# Nanobody replacements against a bacterial acylphosphatase

The target is an acylphosphatase, or possibly one domain of it, from an unclassified Bdellovibrionales bacterium. The site considered here spans a helix and neighboring strands.

Target sequence: MQCFKFVVSGRVQGVCFRASTVRFVTKTHLNIRGYVKNVSNGDVEVLAQGDSESLDVLHGWLKKGPPLAKVLSVKVVKIDSFCNYDDFKITY

Starting nanobody: QVQLVESGGGLVQAGGSLRLSCAASGLTVSDALMGWFRQAPGKEREFVAAILFTGDTKYADSVKGRFTISRDNSKNTQYLQMNSLKPEDTAVYYCAASDSGRYYDSRSYDYWGQGTQVTVSS

Co-folded model of the target and the binder:
Amino acid sequence: MQCFKFVVSGRVQGVCFRASTVRFVTKTHLNIRGYVKNVSNGDVEVLAQGDSESLDVLHGWLKKGPPLAKVLSVKVVKIDSFCNYDDFKITY
Amino acid sequence: QVQLVESGGGLVQAGGSLRLSCAASGLTVSDALMGWFRQAPGKEREFVAAILFTGDTKYADSVKGRFTISRDNSKNTQYLQMNSLKPEDTAVYYCAASDSGRYYDSRSYDYWGQGTQVTVSS
């Protein structure tokens, strides 16, 4: 199990990005825990703890986002510290 | 426009080694799912190895312990080191890349090289 933070930049707020991310994780049966939230600078932040295969699938999806999104970049930061989440949900 | 260019194939005797290279342009190898597949005449394209964006590596059972996938992010290149080669390893080897998908499933890969022939003689 590894923990990563993804910072998604572009036209990514106000396009159902957060809800779509949760739906994708659930519908694809990814073993992912953490959160997705809007950041005040206009980005979407996803913190994800999971196996490498699930993280890879999520990473690829985040590069595209939902149909109305225009993703310009996805910054990836490995989290070496404690990651302890029970589910994956929208956080405010 | 993504391009993947394989090199390093050739003819080698059984027990020998080859190193395949795949130079990428139009994508960043450290941000992608990178893989190697192979196809022998009359057979389906089969998974050989993959390196995930996390750095984790995956191998087909038939090559585990003999093949090593790696990448050099500064050269935007992935490699397949093939040791202890057998006649059964004879195939065209393809570099593949994707933004997403299942690493073992060729249908998940969006970009493919033209392939490089590896021939292992007994």

The target's helix contributes Ser52, Glu53, Leu55, Asp56, His59, Gly60 and Lys63, and its strands add Gln2, Phe4, Phe6 and Val76. Numbering is sequential along each chain, not by an antibody scheme.

All structures and binding changes here are computed, and none is confirmed by measurement. Each mutant is made from, and compared with, the best design so far, called the reference. Headings name binder residues.

## Serine in place of Phe53

Phe53 lies in CDR2, and its contacts are unknown because the starting design has no reliable pose. Is this mutant predicted to bind worse than the reference?

Result: Yes, worse. It also lacks a dependable pose, so contacts cannot explain the loss.

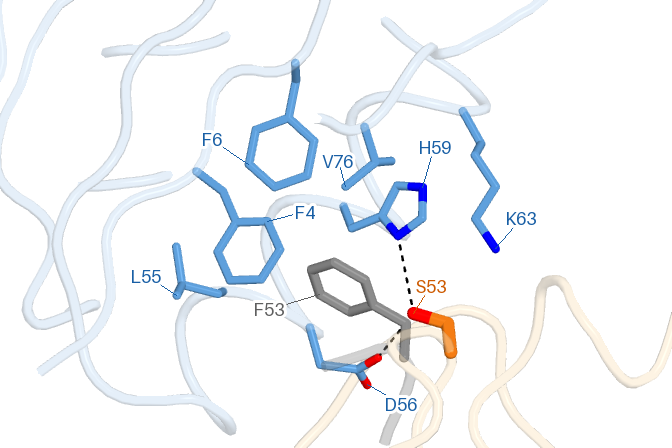
Serine in place of Phe53 near target Phe4, Phe6 and Leu55, with old side chains gray, new ones orange and target residues blue. Dashes in these pictures mark polar contacts in a single prediction; the discussion ignores those that don't recur across predictions.

## Phenylalanine in place of Leu52

Leu52, also in CDR2, likewise has no assignable contacts. Suppose it becomes aromatic: is that a predicted upgrade?

Result: Yes, a large one, and this mutant becomes the reference. A credible pose emerges, with Phe52 against target Ser52, Glu53 and Asp56. A broad, flat ring probably covers this helix surface better than leucine does.

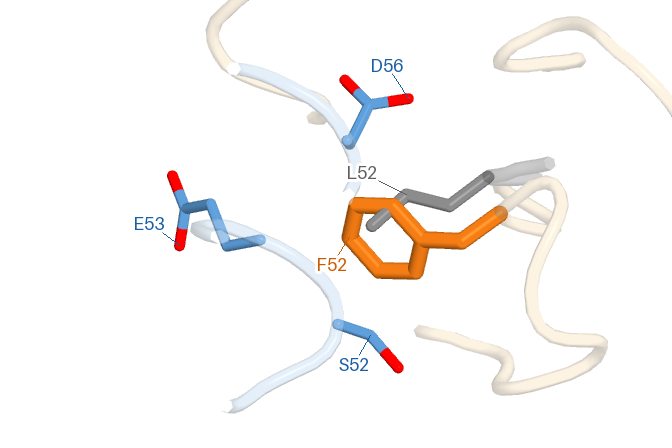
Phenylalanine in place of Leu52, with target Ser52, Glu53 and Asp56.

## Glycine in place of Leu33, tyrosine in place of Phe53

Leu33 in CDR1 grazes target Asp56. Phe53 nestles among target Phe4, Phe6, Leu55, Asp56, His59 and Val76. Is this pair neutral for predicted binding?

Result: No, it is strongly detrimental, and the pose becomes uncertain. Tyrosine may push a hydroxyl into a largely oily patch, or glycine may loosen the loop's support.

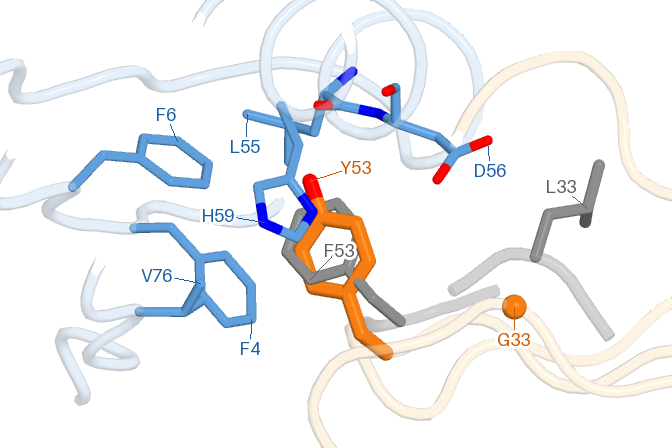
Tyrosine in place of Phe53 and glycine in place of Leu33, with target Phe4, Phe6 and Asp56.

## Proline in place of Phe52, tyrosine in place of Asp99

Phe52 rests on the target helix, while Asp99 in CDR3 forms a salt bridge with target Lys63. Is the mutant expected to bind worse?

Result: Yes, far worse, with no convincing placement. Proline removes the aromatic ring and constrains the backbone, while tyrosine removes the charge. Either could matter.

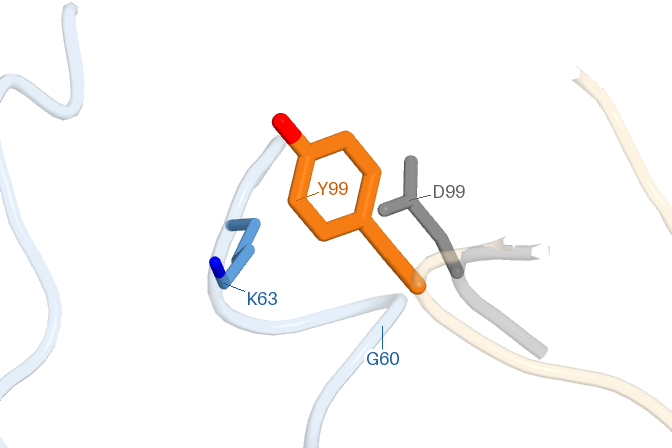
Tyrosine in place of Asp99, with target Gly60 and Lys63.

## Threonine in place of Asp31, tyrosine in place of Ala32, arginine in place of Phe52, glutamine in place of Asp110

In CDR1, Asp31 makes a backbone hydrogen bond with target Lys63. Phe52 covers the helix, while Ala32 and CDR3's Asp110 make no lasting contact. Would these replacements be a predicted upgrade?

Result: No, a steep downgrade, and the pose is lost. Removing the ring at 52 is a plausible cause, but it is not isolated here.

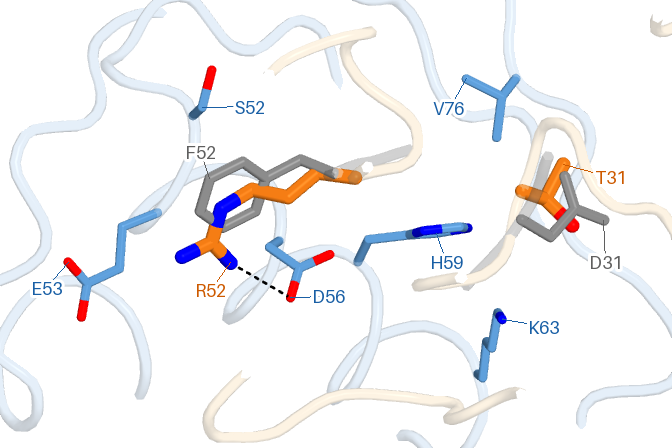
Arginine in place of Phe52 and threonine in place of Asp31, with target Glu53, Asp56 and Lys63.

## Tryptophan in place of Asp31, leucine in place of Ser100

Asp31 hydrogen-bonds to target Lys63, and Ser100 in CDR3 sits against target Asp56. Is the modelled effect on binding neutral?

Result: No, it is very harmful, leaving no trustworthy pose. Both new side chains are larger and more hydrophobic, and may crowd a polar part of the interface.

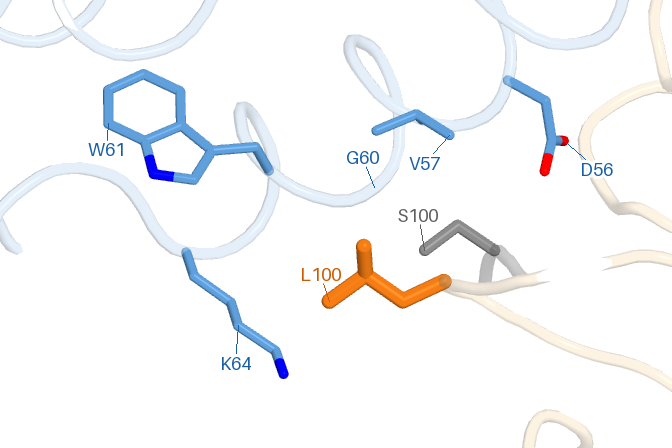
Leucine in place of Ser100, with target Asp56, Gly60 and Trp61.

## Tyrosine in place of Phe52, arginine in place of Lys58, leucine in place of Asp99, threonine in place of Ser108

Phe52 lies on the helix and Asp99 pairs with target Lys63. Lys58 in CDR2 and Ser108 in CDR3 have no persistent target contact. Is predicted binding worse?

Result: No, it is better, and all four replacements enter the reference. Tyr52 keeps the same neighbors, Leu99 only brushes target Gly60 and Lys63, and Arg58 and Thr108 remain unengaged. The salt bridge appears dispensable. Tyrosine's hydroxyl may suit the polar helix, but no single replacement can be credited.

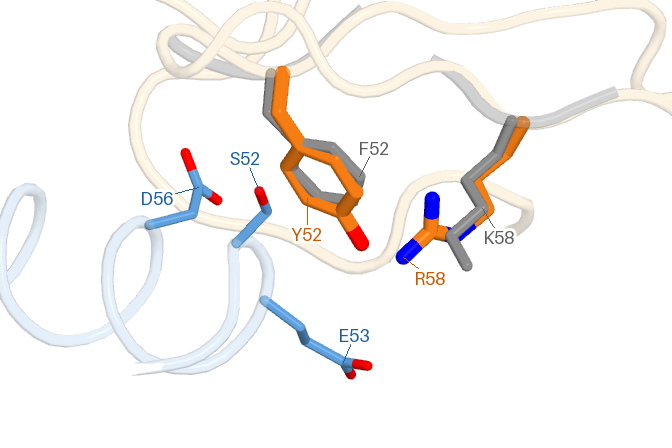
Tyrosine in place of Phe52 and arginine in place of Lys58, with target Ser52, Glu53 and Asp56.

## Proline in place of Leu33, glutamate in place of Asp56, phenylalanine in place of Leu99, tyrosine in place of Ser100

The binder's Asp56, in CDR2, packs against and hydrogen-bonds to target Ser52. Leu33, Leu99 and Ser100 only skim the helix. Suppose all four change: is an upgrade predicted?

Result: No, a major downgrade, without a reliable pose. Possible causes include crowding by the new rings, strain from proline and a displaced hydrogen bond.

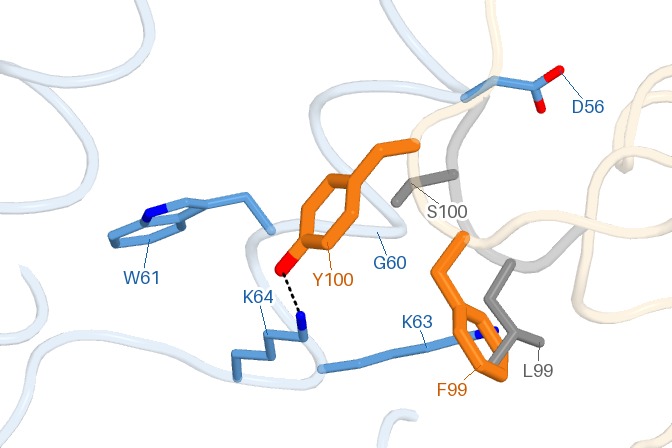
Phenylalanine in place of Leu99 and tyrosine in place of Ser100, with target Asp56, Gly60 and Lys63.

## Aspartate in place of Thr54

Thr54 in CDR2 touches target Phe4, Ser52 and Leu55, and hydrogen-bonds to that serine. Is this replacement computed to be neutral for binding?

Result: No, it is severely detrimental, and no clear pose survives. Threonine offers both a methyl and a hydroxyl, whereas aspartate probably forces a charge against nonpolar neighbors.

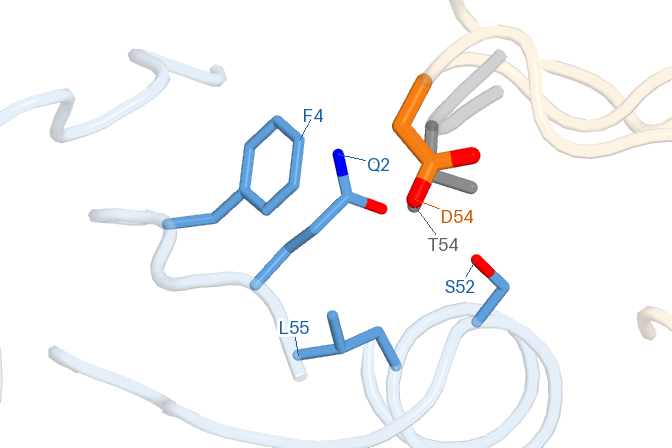
Aspartate in place of Thr54, overlaid on the reference pose, with target Phe4, Ser52 and Leu55.

## Leucine in place of Tyr52

Tyr52 lies over target Ser52, Glu53 and Asp56. Is the leucine mutant predicted to bind worse?

Result: Yes, much worse, although Leu52 touches the same residues. Contacts even appear elsewhere: a backbone hydrogen bond from Phe53 to target Asp56, a salt bridge from Arg58 to target Glu53, and Ser100 against target Gly60. These do not explain the loss, but the earlier gain with phenylalanine also suggests that a ring fits better.

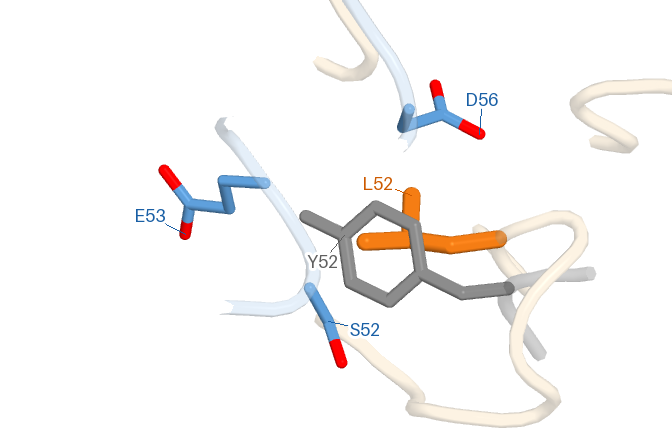
Leucine in place of Tyr52, with target Ser52, Glu53 and Asp56.

## Histidine in place of Phe53, threonine in place of Asp56, aspartate in place of Leu99, tyrosine in place of Gly101

Phe53 fills the oily patch and the binder's Asp56 bonds to target Ser52. Leu99 and CDR3's Gly101 lightly touch the helix. Would this set upgrade predicted binding?

Result: No, it is a sharp downgrade with no settled pose. Histidine may be too polar for the patch, or tyrosine too bulky at 101, though the causes cannot be separated.

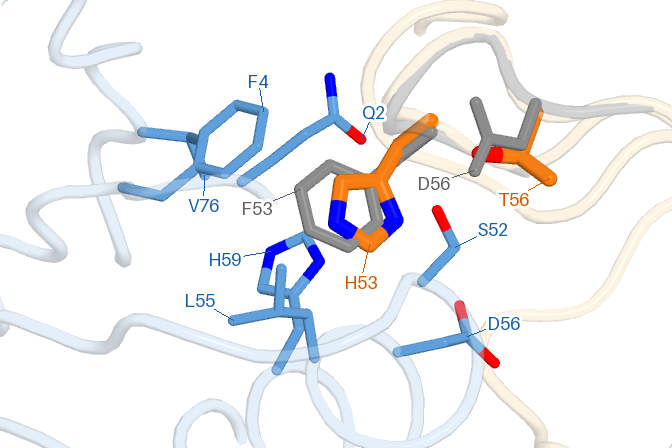
Histidine in place of Phe53 and threonine in place of Asp56, overlaid on the reference pose, with target Phe4, Ser52 and Leu55.

## Lysine in place of Phe53, serine in place of Asp56

These CDR2 residues engage the oily patch and target Ser52, respectively. Is changing both expected to be neutral?

Result: No, it is highly detrimental, and the pose is unresolved. Burying lysine's charge is probably costly, and serine may not preserve the hydrogen bond.

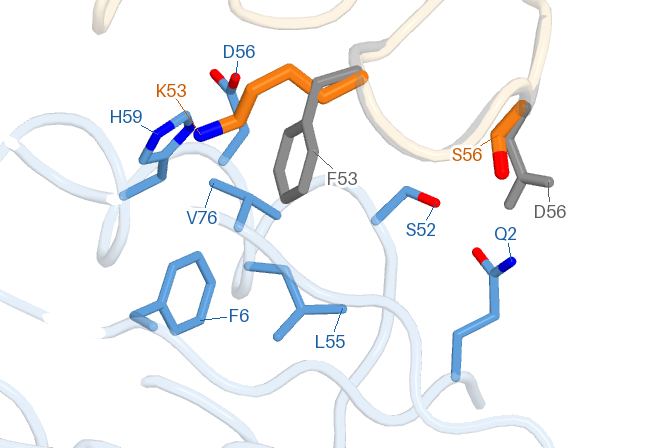
Lysine in place of Phe53 and serine in place of Asp56, overlaid on the reference pose, with target Phe6, Ser52 and Leu55.

## Leucine in place of Asp31, lysine in place of Tyr52

Asp31 now just grazes target His59 and Lys63, while Tyr52 covers the helix. Is modelled binding worse?

Result: Yes, by a wide margin, with no dependable pose. Losing the ring is the likelier cause, although Leu31 may contribute.

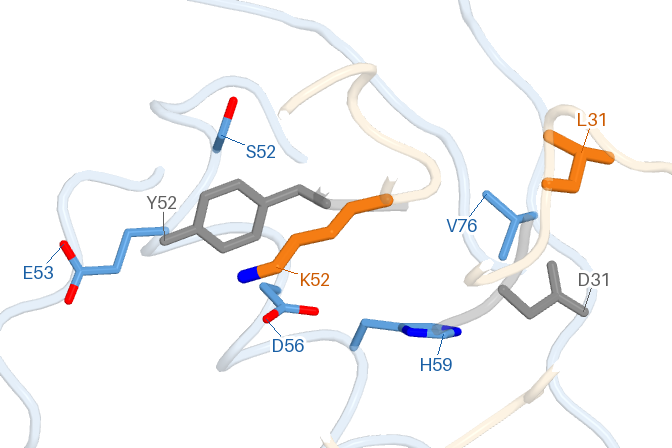
Lysine in place of Tyr52 and leucine in place of Asp31, with target Glu53, Asp56 and His59.

## Arginine in place of Tyr52

Tyr52's neighbors include the target's acidic Glu53 and Asp56. Suppose it alone becomes arginine: is that a predicted upgrade?

Result: No, a large downgrade, and the binder has no credible placement. Opposite charges apparently cannot substitute for a ring lying against this helix.

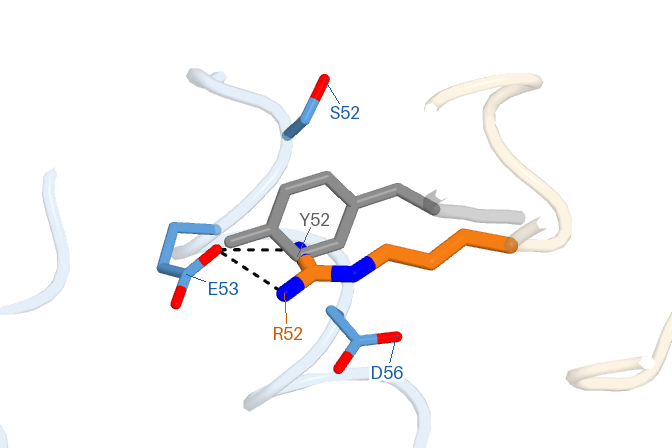
Arginine in place of Tyr52, with target Ser52, Glu53 and Asp56.

## Alanine in place of Ser98, glutamate in place of Ser106

Neither CDR3 serine touches the target consistently. Is the pair neutral for predicted binding?

Result: No, it is beneficial, and both replacements join the reference. Neither new residue makes steady contact, but Ser100 now packs against target Asp56, and Gly101 forms a backbone hydrogen bond with it. One or both replacements may help position the loop.

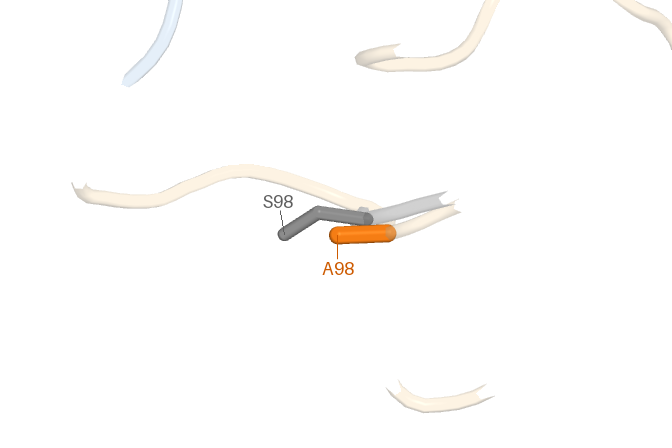
Alanine in place of Ser98, with no target residue close enough to draw.

## Glutamate in place of Leu99

Leu99 now leans on target Lys63. Is this mutant predicted to bind worse?

Result: No, it is about equivalent, and the reference keeps leucine. Glu99 also rests against the lysine, without a salt bridge, suggesting that charge matters little here.

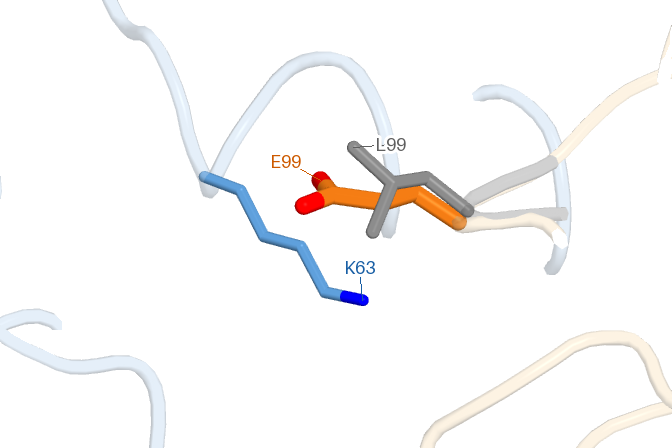
Glutamate in place of Leu99, with target Lys63.

## Tryptophan in place of Phe53, histidine in place of Thr54

Phe53 occupies the oily patch, and Thr54 adjoins target Phe4, Ser52 and Leu55. Would enlarging both be a predicted upgrade?

Result: No, a heavy downgrade, with no reliable pose. The larger side chains may overfill the space, and Thr54's hydrogen-bonding hydroxyl is gone.

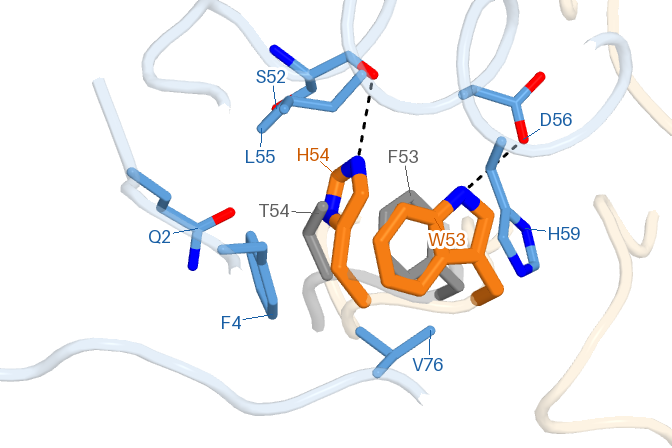
Tryptophan in place of Phe53 and histidine in place of Thr54, overlaid on the reference pose, with target Phe4, Ser52 and Leu55.

## The resulting design

The best design carries Tyr52, Arg58, Ala98, Leu99, Glu106 and Thr108. It is predicted to bind far better than the start, with moderate confidence in its interface.

Final sequence: QVQLVESGGGLVQAGGSLRLSCAASGLTVSDALMGWFRQAPGKEREFVAAIYFTGDTRYADSVKGRFTISRDNSKNTQYLQMNSLKPEDTAVYYCAAALSGRYYDERTYDYWGQGTQVTVSS

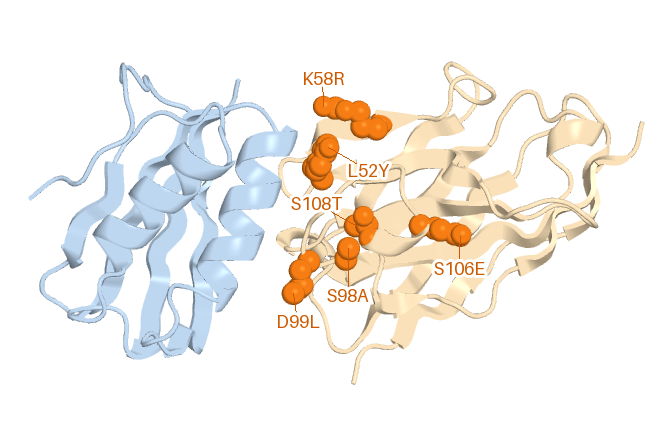
The final complex, with the target pale blue, the binder pale orange and side chains that differ from the start as orange spheres.

## What this target wants

The predictions favor an interface centered on CDR2. Binder position 52 prefers tyrosine or phenylalanine against the helix. Phe53 suits the patch around target Phe4, Phe6, Leu55 and Val76, although most alternatives came with other replacements. Small, polar Thr54 and the binder's Asp56 both hydrogen-bond to target Ser52, though Asp56 is never tested alone.

Around this core, the predictions favor keeping Asp31, whose backbone bonds to target Lys63, and compact Ser100 and Gly101 beside target Asp56. Position 99 accepts leucine or glutamate, and residues without direct contacts can still help.

They argue against leucine or positive charge at 52, aspartate at 54 and, less certainly, any replacement of Phe53 or added bulk at 54, 100 and 101.